# Fitting a Nanobody to the Helices of a VbhA Antitoxin Domain

The chemical problem at this site was a mixed surface. The target, an antitoxin VbhA domain-containing protein from Pyrodictiaceae, presented helices on which aliphatic and aromatic side chains lay among arginines and carboxylates. A binder had to cover the nonpolar groups without burying a charge that lacked a partner.

The target sequence: MRPWADPMARGIHPDPAVERAVREVRAVRERIGALLTLARRARAAGRGDEAERILDDFFEGRIGYETARKKLERLAEC

The starting nanobody (VHH): QVQLVESGGGLVQPGGSLRLSCAASGITSSIWFAGWYRQAPGKQRELVARSDHRGNTEYADSVKGRFTISRDNDKSTVYLQMNSLKPEDTAVYYCNILVVDRRTFSKDLSWGQGTQVTVSS

The predicted pose of the binder on its target:
Amino acid sequence: MRPWADPMARGIHPDPAVERAVREVRAVRERIGALLTLARRARAAGRGDEAERILDDFFEGRIGYETARKKLERLAEC
Amino acid sequence: QVQLVESGGGLVQPGGSLRLSCAASGITSSIWFAGWYRQAPGKQRELVARSDHRGNTEYADSVKGRFTISRDNDKSTVYLQMNSLKPEDTAVYYCNILVVDRRTFSKDLSWGQGTQVTVSS
């Protein structure tokens, strides 16, 4: 039998470190999602290979989020 | 949704070691972010270890020097090596992984179902 969950633990404030970590990963997920949406649009415009290279640059840390976003926006608009 | 398969938990004596694994099944994807959390009975969930896509790590003070997070991106798997285990490490351990597929332009943020670690004499 798994250890029981203490019902008196309800209403206990979340561990601040957990709350921060979860908030940070969700924010990262949102930013990545925005870049991926732009990349899918760029692929639909025939520029999927270029979009993949921009994403690689971002994931490897060679460019920042705003630079990646702007580059992908240009690809998606054409 | 990507499904995570956690393994490696169990019963171990104080001072022992365990290696937890958390594998993203069914796909090959890059792990962007990974974390291990734990929850003991009657306590809040706490952060144990986390790692970003560049390999920067963060550990809870209570596990520093004893636990090591690592990953194998080719296998889409995250590990937690736990050494010098103590009774206070007893908990259910959960992994949380953000995977990104740069070829299909997709992402997934998932939690494992949890694996029990019990440290007892």
């Amino acid at each position: 039998m798994r250890p029981w969950a203490d019902p008196m633990a309800r209403g206990i404030h979340p561990d601040p470190a957990v709350e921060r970590a979860v908030r940070e990963v969700r924010a990262v997920r949102e930013r990545i999602g925005a870049l991926l949406t732009l990349a899918r649009r760029a692929r639909a415009a025939g520029r999927g290979d270029e979009a993949e290279r921009i994403l690689d640059d971002f994931f490897e840390g060679r460019i920042g989020y705003e630079t990646a976003r702007k580059k992908l926006e240009r690809l998606a608009e054409c | 949704q990507v499904q995570l398969v956690e393994s490696g938990g169990g019963l171990v004596q104080p001072g022992g070691s365990l290696r937890l694994s958390c594998a993203a099944s069914g796909i090959t994807s890059s792990i962007w972010f990974a974390g291990w959390y734990r929850q003991a009975p009657g306590k809040q969930r706490e952060l144990v270890a986390r790692s970003d896509h560049r390999g920067n790590t963060e550990y809870a003070d209570s596990v520093k020097g004893r636990f090591t997070i690592s990953r194998d991106n080719d296998k889409s798997t995250v590990y937690l090596q736990m050494n010098s285990l103590k009774p206070e490490d007893t908990a259910v351990y959960y992994c949380n992984i953000l995977v990104v597929d740069r070829r299909t332009f997709s992402k997934d943020l998932s939690w494992g179902q949890g694996t029990q670690v019990t440290v007892s004499s």

Every structure here, and every gain, loss or tie in binding, was estimated by computation rather than measured. Residues are numbered sequentially along each chain, not by an antibody scheme. Each candidate was built from, and compared with, the best design so far, called the template. All substitutions were in the binder.

## W to M at position 32, E to R at position 58

With these substitutions, predicted affinity stayed put. In CDR1, M32 kept tryptophan's contacts with target I32, F58 and F59 but lost V28, which binder L98 picked up. In CDR2, the charge reversal at 58 traded a salt bridge with target R20 for one with E24, as this surface offered partners of both signs. The starting design remained the template.

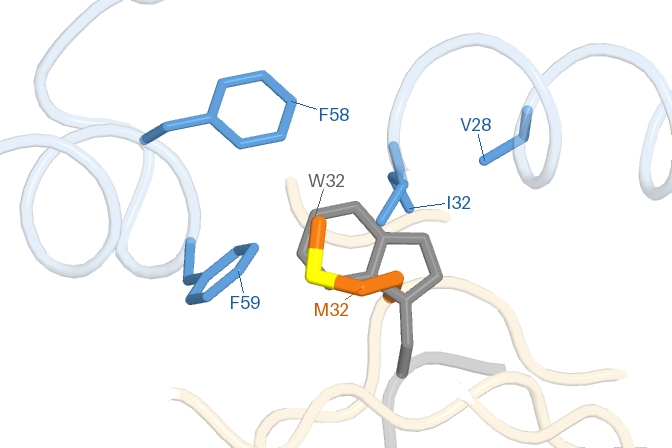
W to M at position 32 beside target V28, I32, F58 and F59, with the old side chain gray, the new one orange and target residues blue. Each close-up shows one of several predicted models, with close polar atoms joined by dashes; a bond that most other predictions lack is treated as absent in the text.

## L to I at position 98, F to I at position 105

The computed verdict on this CDR3 pair was a large loss in affinity. Binder F105 had lain against target L36, A39, R40, R43, E52 and L55, with a backbone hydrogen bond to R40. I105 met only R29, while position 98 moved from target R29 to V25. The whole pose shifted, perhaps because isoleucine, which branches close to the backbone, fitted poorly at one or both positions.

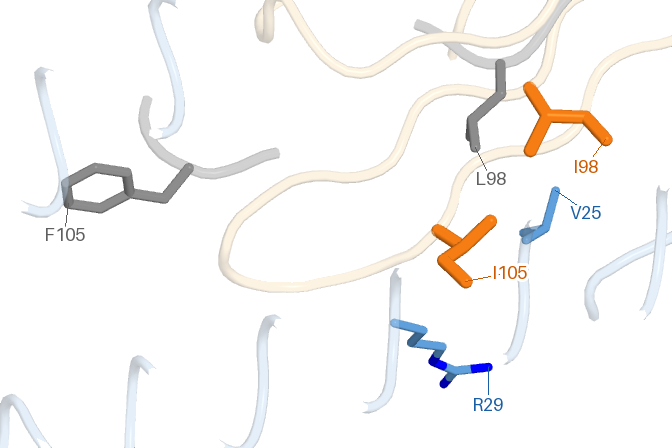
F to I at position 105 and L to I at position 98 near target V25 and R29, with the old binder laid onto the new pose.

## W to A at position 32, T to R at position 104, S to T at position 106

Following these substitutions, the complex showed improved predicted binding. Binder A32 merely brushed target I32 and F59, and positions 104 and 106 stayed marginal, near target R43 and L36. The new contacts arose elsewhere: binder H53 reached target F58, binder L98 reached V28, and binder R45 hydrogen-bonded to the backbone of P7. Removing the bulky indole may have let its neighbors settle closer, though its share could not be separated. This candidate became the template.

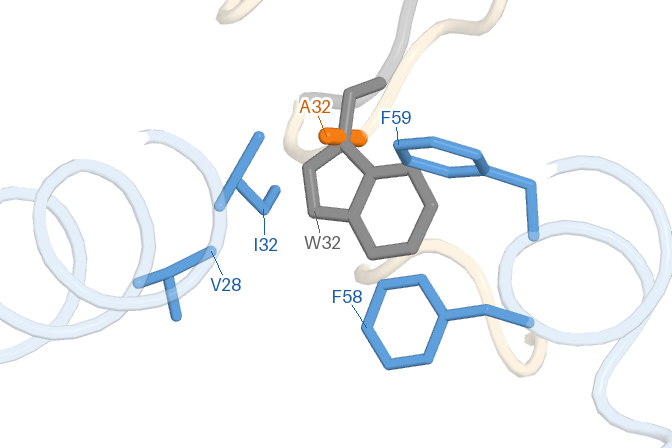
W to A at position 32, with target V28, I32, F58 and F59.

## A to G at position 32, T to A at position 106

With this pair, the modelled binder gripped the target far worse. Binder G32 only skimmed target V28 and I32, and although A106 found target I32, the pose shifted and binder R45 and R50 lost their hold on target P7 and A21, respectively. Trimming these side chains may have loosened the loops, since a residue can support a conformation while hardly meeting the target.

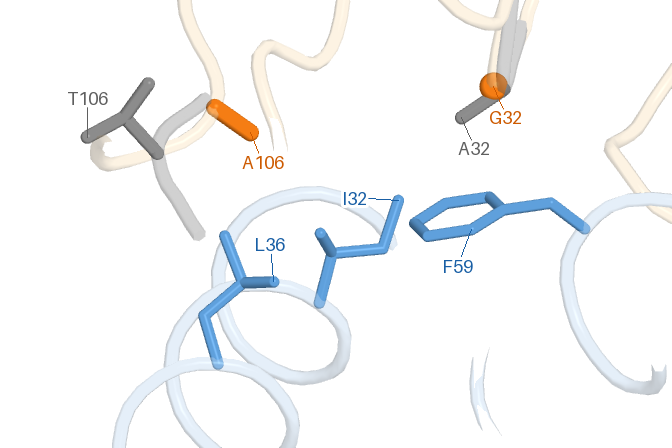
A to G at position 32 and T to A at position 106, with target I32, L36 and F59.

## R to Y at position 103, T to N at position 106

Under these substitutions, predicted affinity fell steeply, and no reliable binding arrangement emerged. In the template, binder R103 had made a backbone hydrogen bond to target R43, and T106 had grazed L36. Both lay in CDR3 near F105, so the loop may have been disturbed, but there were no trustworthy new contacts to confirm it.

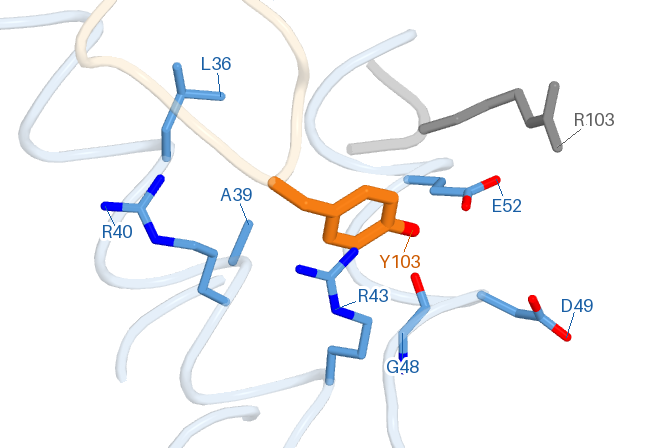
R to Y at position 103, laid onto the template's pose, with target L36, A39, R40, R43, G48, D49 and E52.

## A to K at position 32, R to H at position 50

The predicted result here was a large loss in affinity. Binder H50 touched target A21 and V25 and escaped arginine's repulsion with R20, but gave up the salt bridge to E24. Binder K32 brought a charge against target F59, while binder S30 and H53 lost contact with F59 and F58, respectively. Either the missing ion pair or a lysine in nonpolar surroundings could have been costly.

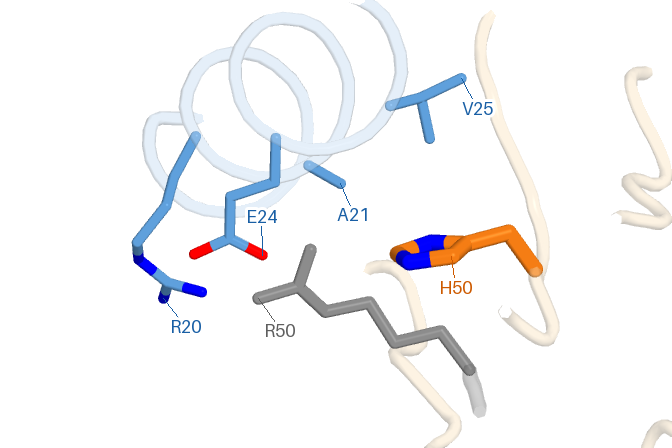
R to H at position 50, with target R20, A21, E24 and V25.

## S to V at position 30, L to Y at position 109

After these substitutions, the complex showed essentially unchanged predicted binding. Binder V30 met target F59 as serine had, and Y109 met target V25 and R29 as leucine had. New side chains serving the same partners apparently added little, and the template was kept.

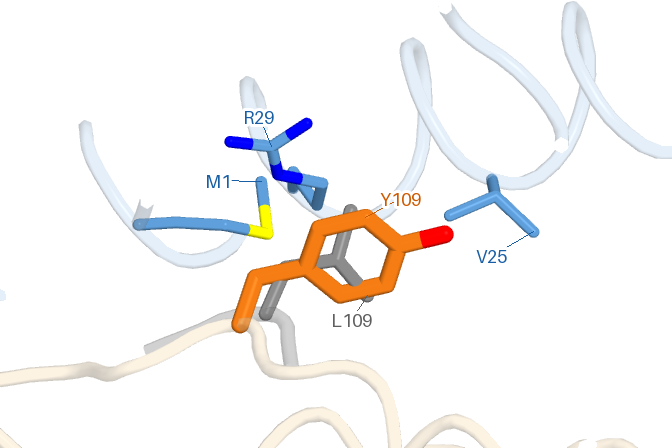
L to Y at position 109, with target M1, V25 and R29.

## S to R at position 30, R to Y at position 50, L to P at position 109

With this trio, the binder was predicted to hold the target far more weakly, and it could not be placed with confidence. Tyrosine could not reproduce binder R50's salt bridge to target E24. Arginine added charge at a position that had faced target F59, and proline constrained the backbone where leucine had met target V25 and R29. Any of these might have contributed.

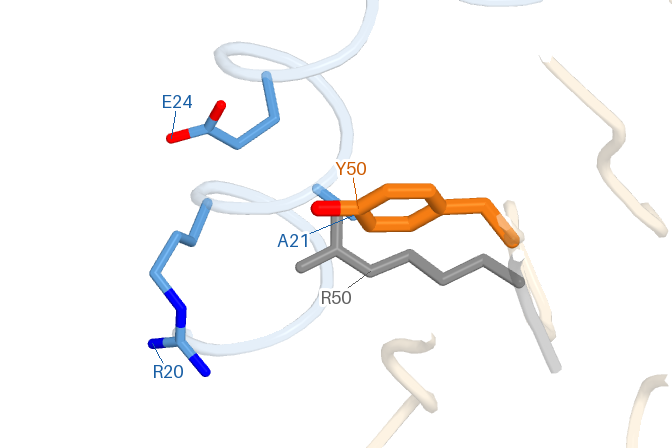
R to Y at position 50, with target R20, A21 and E24.

## F to Y at position 33, R to L at position 103

Given these substitutions, computed affinity dropped sharply. Binder Y33 kept target V25 and added a hydrogen bond to E24, but L103 made no lasting contact. The CDR3 backbone bonds to target R43 and R40 disappeared, as did binder R102's salt bridge with E60. A side chain can influence bonds made by its backbone, and a new hydrogen bond elsewhere did not rescue this candidate.

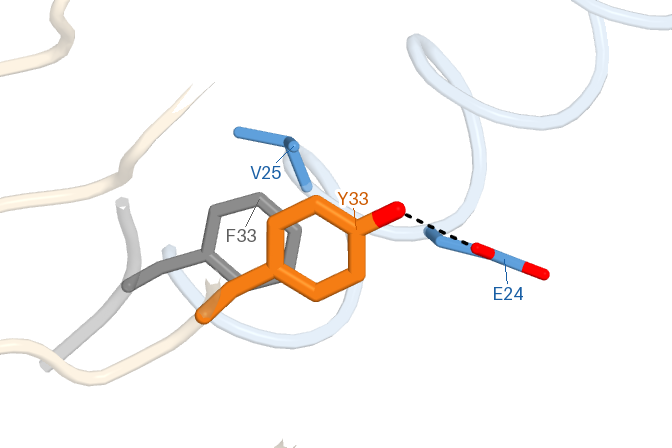
F to Y at position 33, with target E24 and V25.

## H to N at position 53, F to W at position 105, K to L at position 107

The reading on this candidate was a probable loss in affinity. Binder N53 kept the hydrogen bond to target F58's backbone but lost histidine's packing against F58 and F59. Binder W105 retained phenylalanine's partners and added target A51, while L107 kept target R29 and exchanged G33 and L36 for I32. The contacts did not single out a cause.

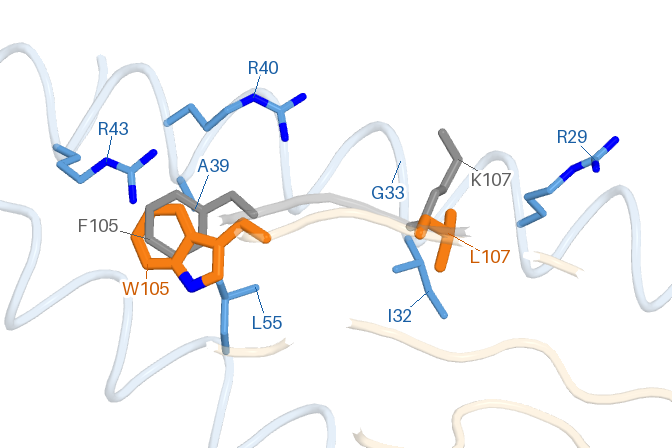
F to W at position 105 and K to L at position 107, with target R29, I32, G33, A39, R40, R43 and L55.

## F to Y at position 105, L to F at position 109

Following this pair, the modelled complex showed severely impaired binding. Binder Y105 stayed against target L36, A39, R40 and R43 but lost E52, L55 and the backbone bond to R40. Binder F109 kept target V25 and lost R29. Binder R45 and R50 also left target P7 and A21, suggesting a wider misfit that could not be assigned to either ring.

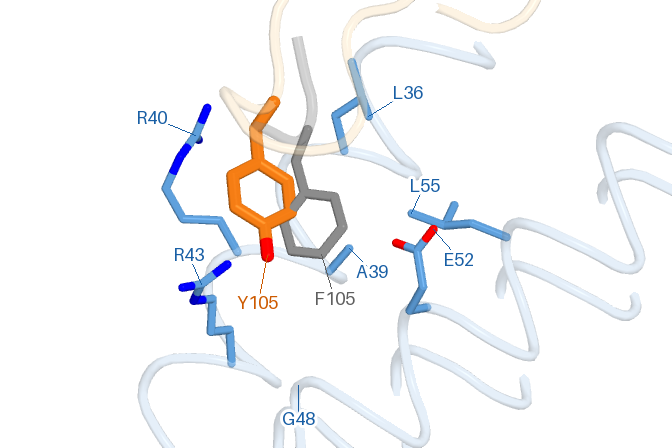
F to Y at position 105, with target L36, A39, R40, R43, G48, E52 and L55.

## R to Y at position 54, L to I at position 98, V to S at position 100

With these substitutions, the predicted grip was far worse, and no dependable pose was found. Binder R54 had only skirted target G61 and I63. By contrast, binder L98 had covered target V28 and R29, and V100 had covered I32, L36 and F59. Reshaping the leucine and making the valine polar plausibly undermined this hydrophobic center.

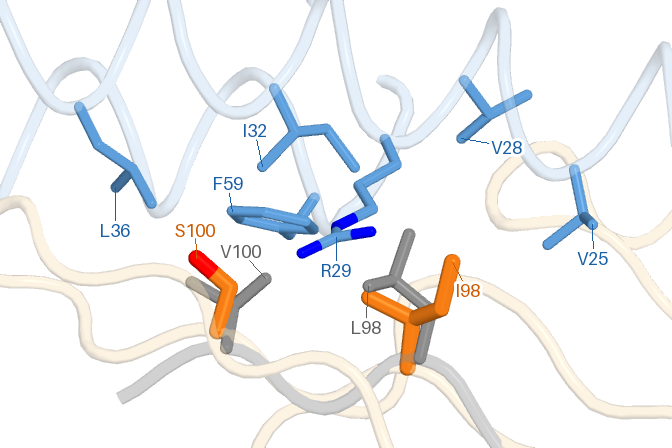
L to I at position 98 and V to S at position 100, laid onto the template's pose, with target V25, V28, R29, I32, L36 and F59.

## R to T at position 50, N to S at position 96, R to S at position 103

Once these substitutions were made, predicted affinity decreased. Binder T50 lost target A21 and the salt bridge to E24, and binder E58 lost its own bridge to R20. Binder S103 only brushed target R43 and E52, without the backbone bond, while position 96 had no persistent contact before or after. The lost polar interactions offered the likeliest explanation.

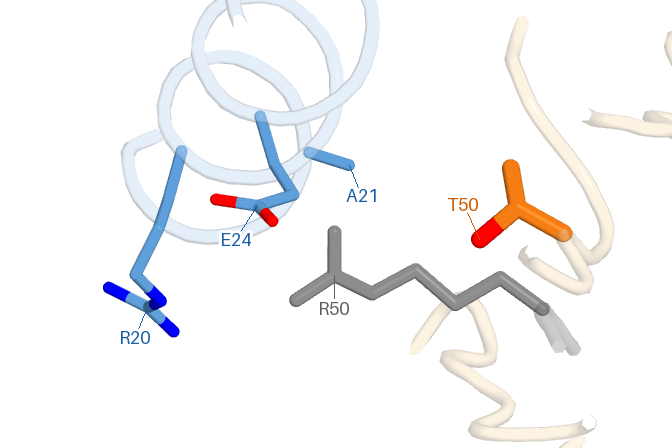
R to T at position 50, with target R20, A21 and E24.

## F to L at position 105, K to V at position 107

The computed verdict on this pair was a gain in affinity. Binder L105 kept target L36, A39, R40 and R43 and the backbone bond to R40. It gave up target E52 and L55, which binder R102 took over, pairing with E52 in place of E60. Binder V107 kept target R29 and L36 and traded G33 for I32. A smaller residue at 105 may have made room for the arginine, and valine may have suited the nonpolar helix face. Both substitutions entered the template.

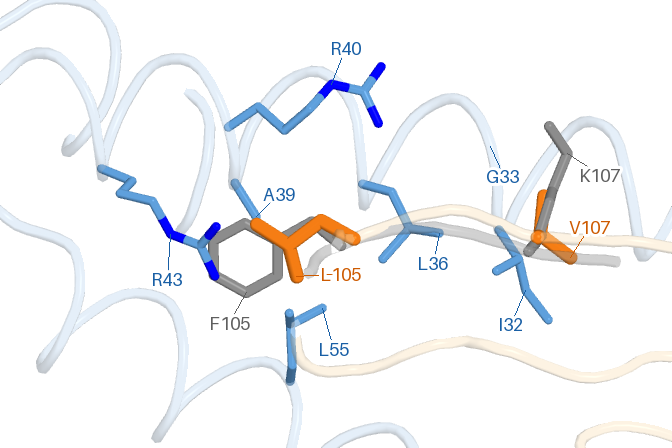
F to L at position 105 and K to V at position 107, with target I32, G33, L36, A39, R40, R43 and L55.

## R to G at position 102, T to H at position 106, L to F at position 109

After these substitutions, predicted binding was badly impaired, with no credible placement of the binder. Binder R102 had bridged to target E52 and D56 while lying along L55 and F59, and glycine could do neither job. That was a plausible cause, although histidine near target L36 and phenylalanine near V25 arrived at the same time.

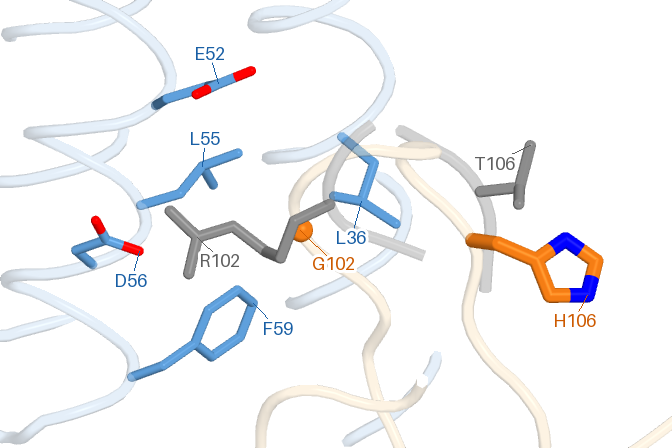
R to G at position 102 and T to H at position 106, with target L36, E52, L55, D56 and F59.

## H to N at position 53, L to Y at position 105

With this pair, the modelled binder gripped the target about the same. Binder N53 kept target F59 and the bond to F58's backbone, and Y105 kept leucine's packing partners. Backbone bonds to target R40 and R43 vanished, perhaps offset by new ones from binder R54 to target G61 and from V107 to R29. Both residues had appeared in losing candidates, so neither was harmful in every setting. The template stood.

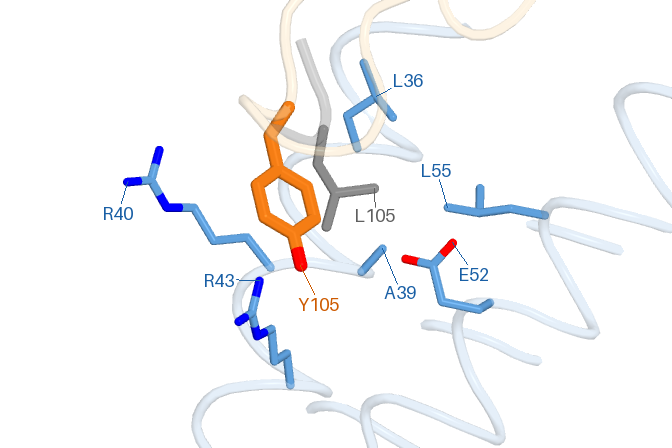
L to Y at position 105, with target L36, A39, R40, R43, E52 and L55.

## V to D at position 100, V to A at position 107

Under these substitutions, computed affinity fell drastically, and the binding geometry was left uncertain. Aspartate put a carboxylate where binder V100 had met target L36 and F59, and burying it would have meant shedding its water. Alanine offered less surface where binder V107 had met target R29, I32 and L36. Both probably weakened the same nonpolar patch.

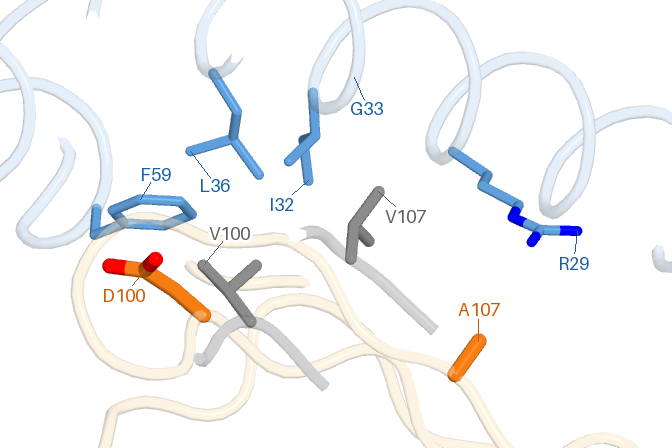
V to A at position 107 and V to D at position 100, laid onto the template's pose, with target R29, I32, G33, L36 and F59.

## H to R at position 53, L to N at position 109

The predicted result for this pair was a gain in affinity. Binder R53 lost target F59 but kept its packing and backbone bond with F58, and added a hydrogen bond to the backbone of I63. Arginine's reach probably suited the exposed carbonyls of this target loop. Binder N109 only grazed target V25 and R29, suggesting that leucine's contact with V25 was dispensable. This candidate became the template.

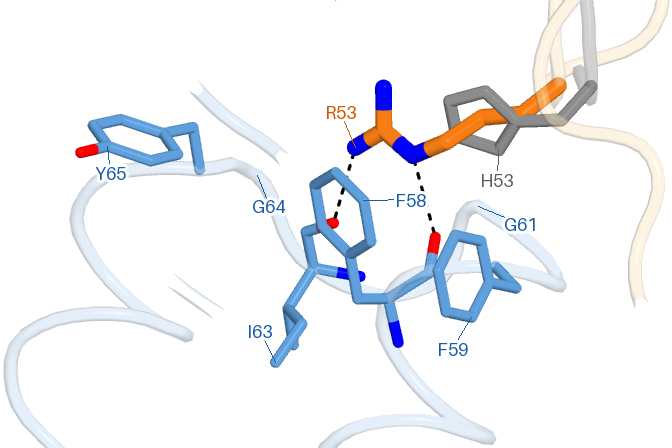
H to R at position 53, with target F58, F59, G61, I63, G64 and Y65.

## The resulting design

That last template was the best overall, with a confidently modelled interface and far better predicted binding than the start. It carried A32, R53, R104, L105, T106, V107 and N109 in place of the original residues.

Its sequence: QVQLVESGGGLVQPGGSLRLSCAASGITSSIAFAGWYRQAPGKQRELVARSDRRGNTEYADSVKGRFTISRDNDKSTVYLQMNSLKPEDTAVYYCNILVVDRRRLTVDNSWGQGTQVTVSS

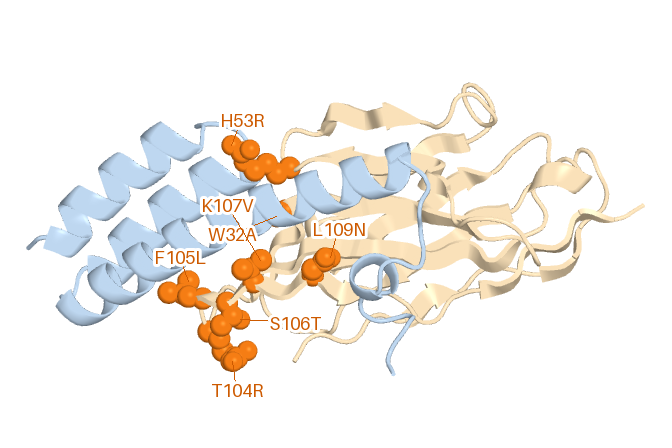
The final complex, with the target pale blue, the binder pale orange and side chains that differ from the start as orange spheres.

## What this target asked of a binder

Because substitutions always came in groups, each positional preference remained an inference. The predictions favored an aliphatic CDR3 along the target's helices: L98 against target V25, V28 and R29, V100 against L36 and F59, L105 against the stretch from L36 to R43, and V107 against R29, I32 and L36. Binder F33 and Y37 covered target V25 and V18, and framework R45 and W111 met the target's N-terminal region.

Around that center, they favored arginines with specific partners: binder R50 with target E24, R102 with E52 and D56, and R53 and R54 with the target backbone around G61 and I63. Binder R103, whose backbone bonded to target R43, was also best retained. Alanine served at position 32 despite its small contact, and position 109 did not need to be hydrophobic.

The predictions disfavored candidates that replaced R50, R102 or R103, put a polar or charged residue at 100, or placed glycine or lysine at 32. They also went against those carrying isoleucine at 98 or 105, or phenylalanine or proline at 109.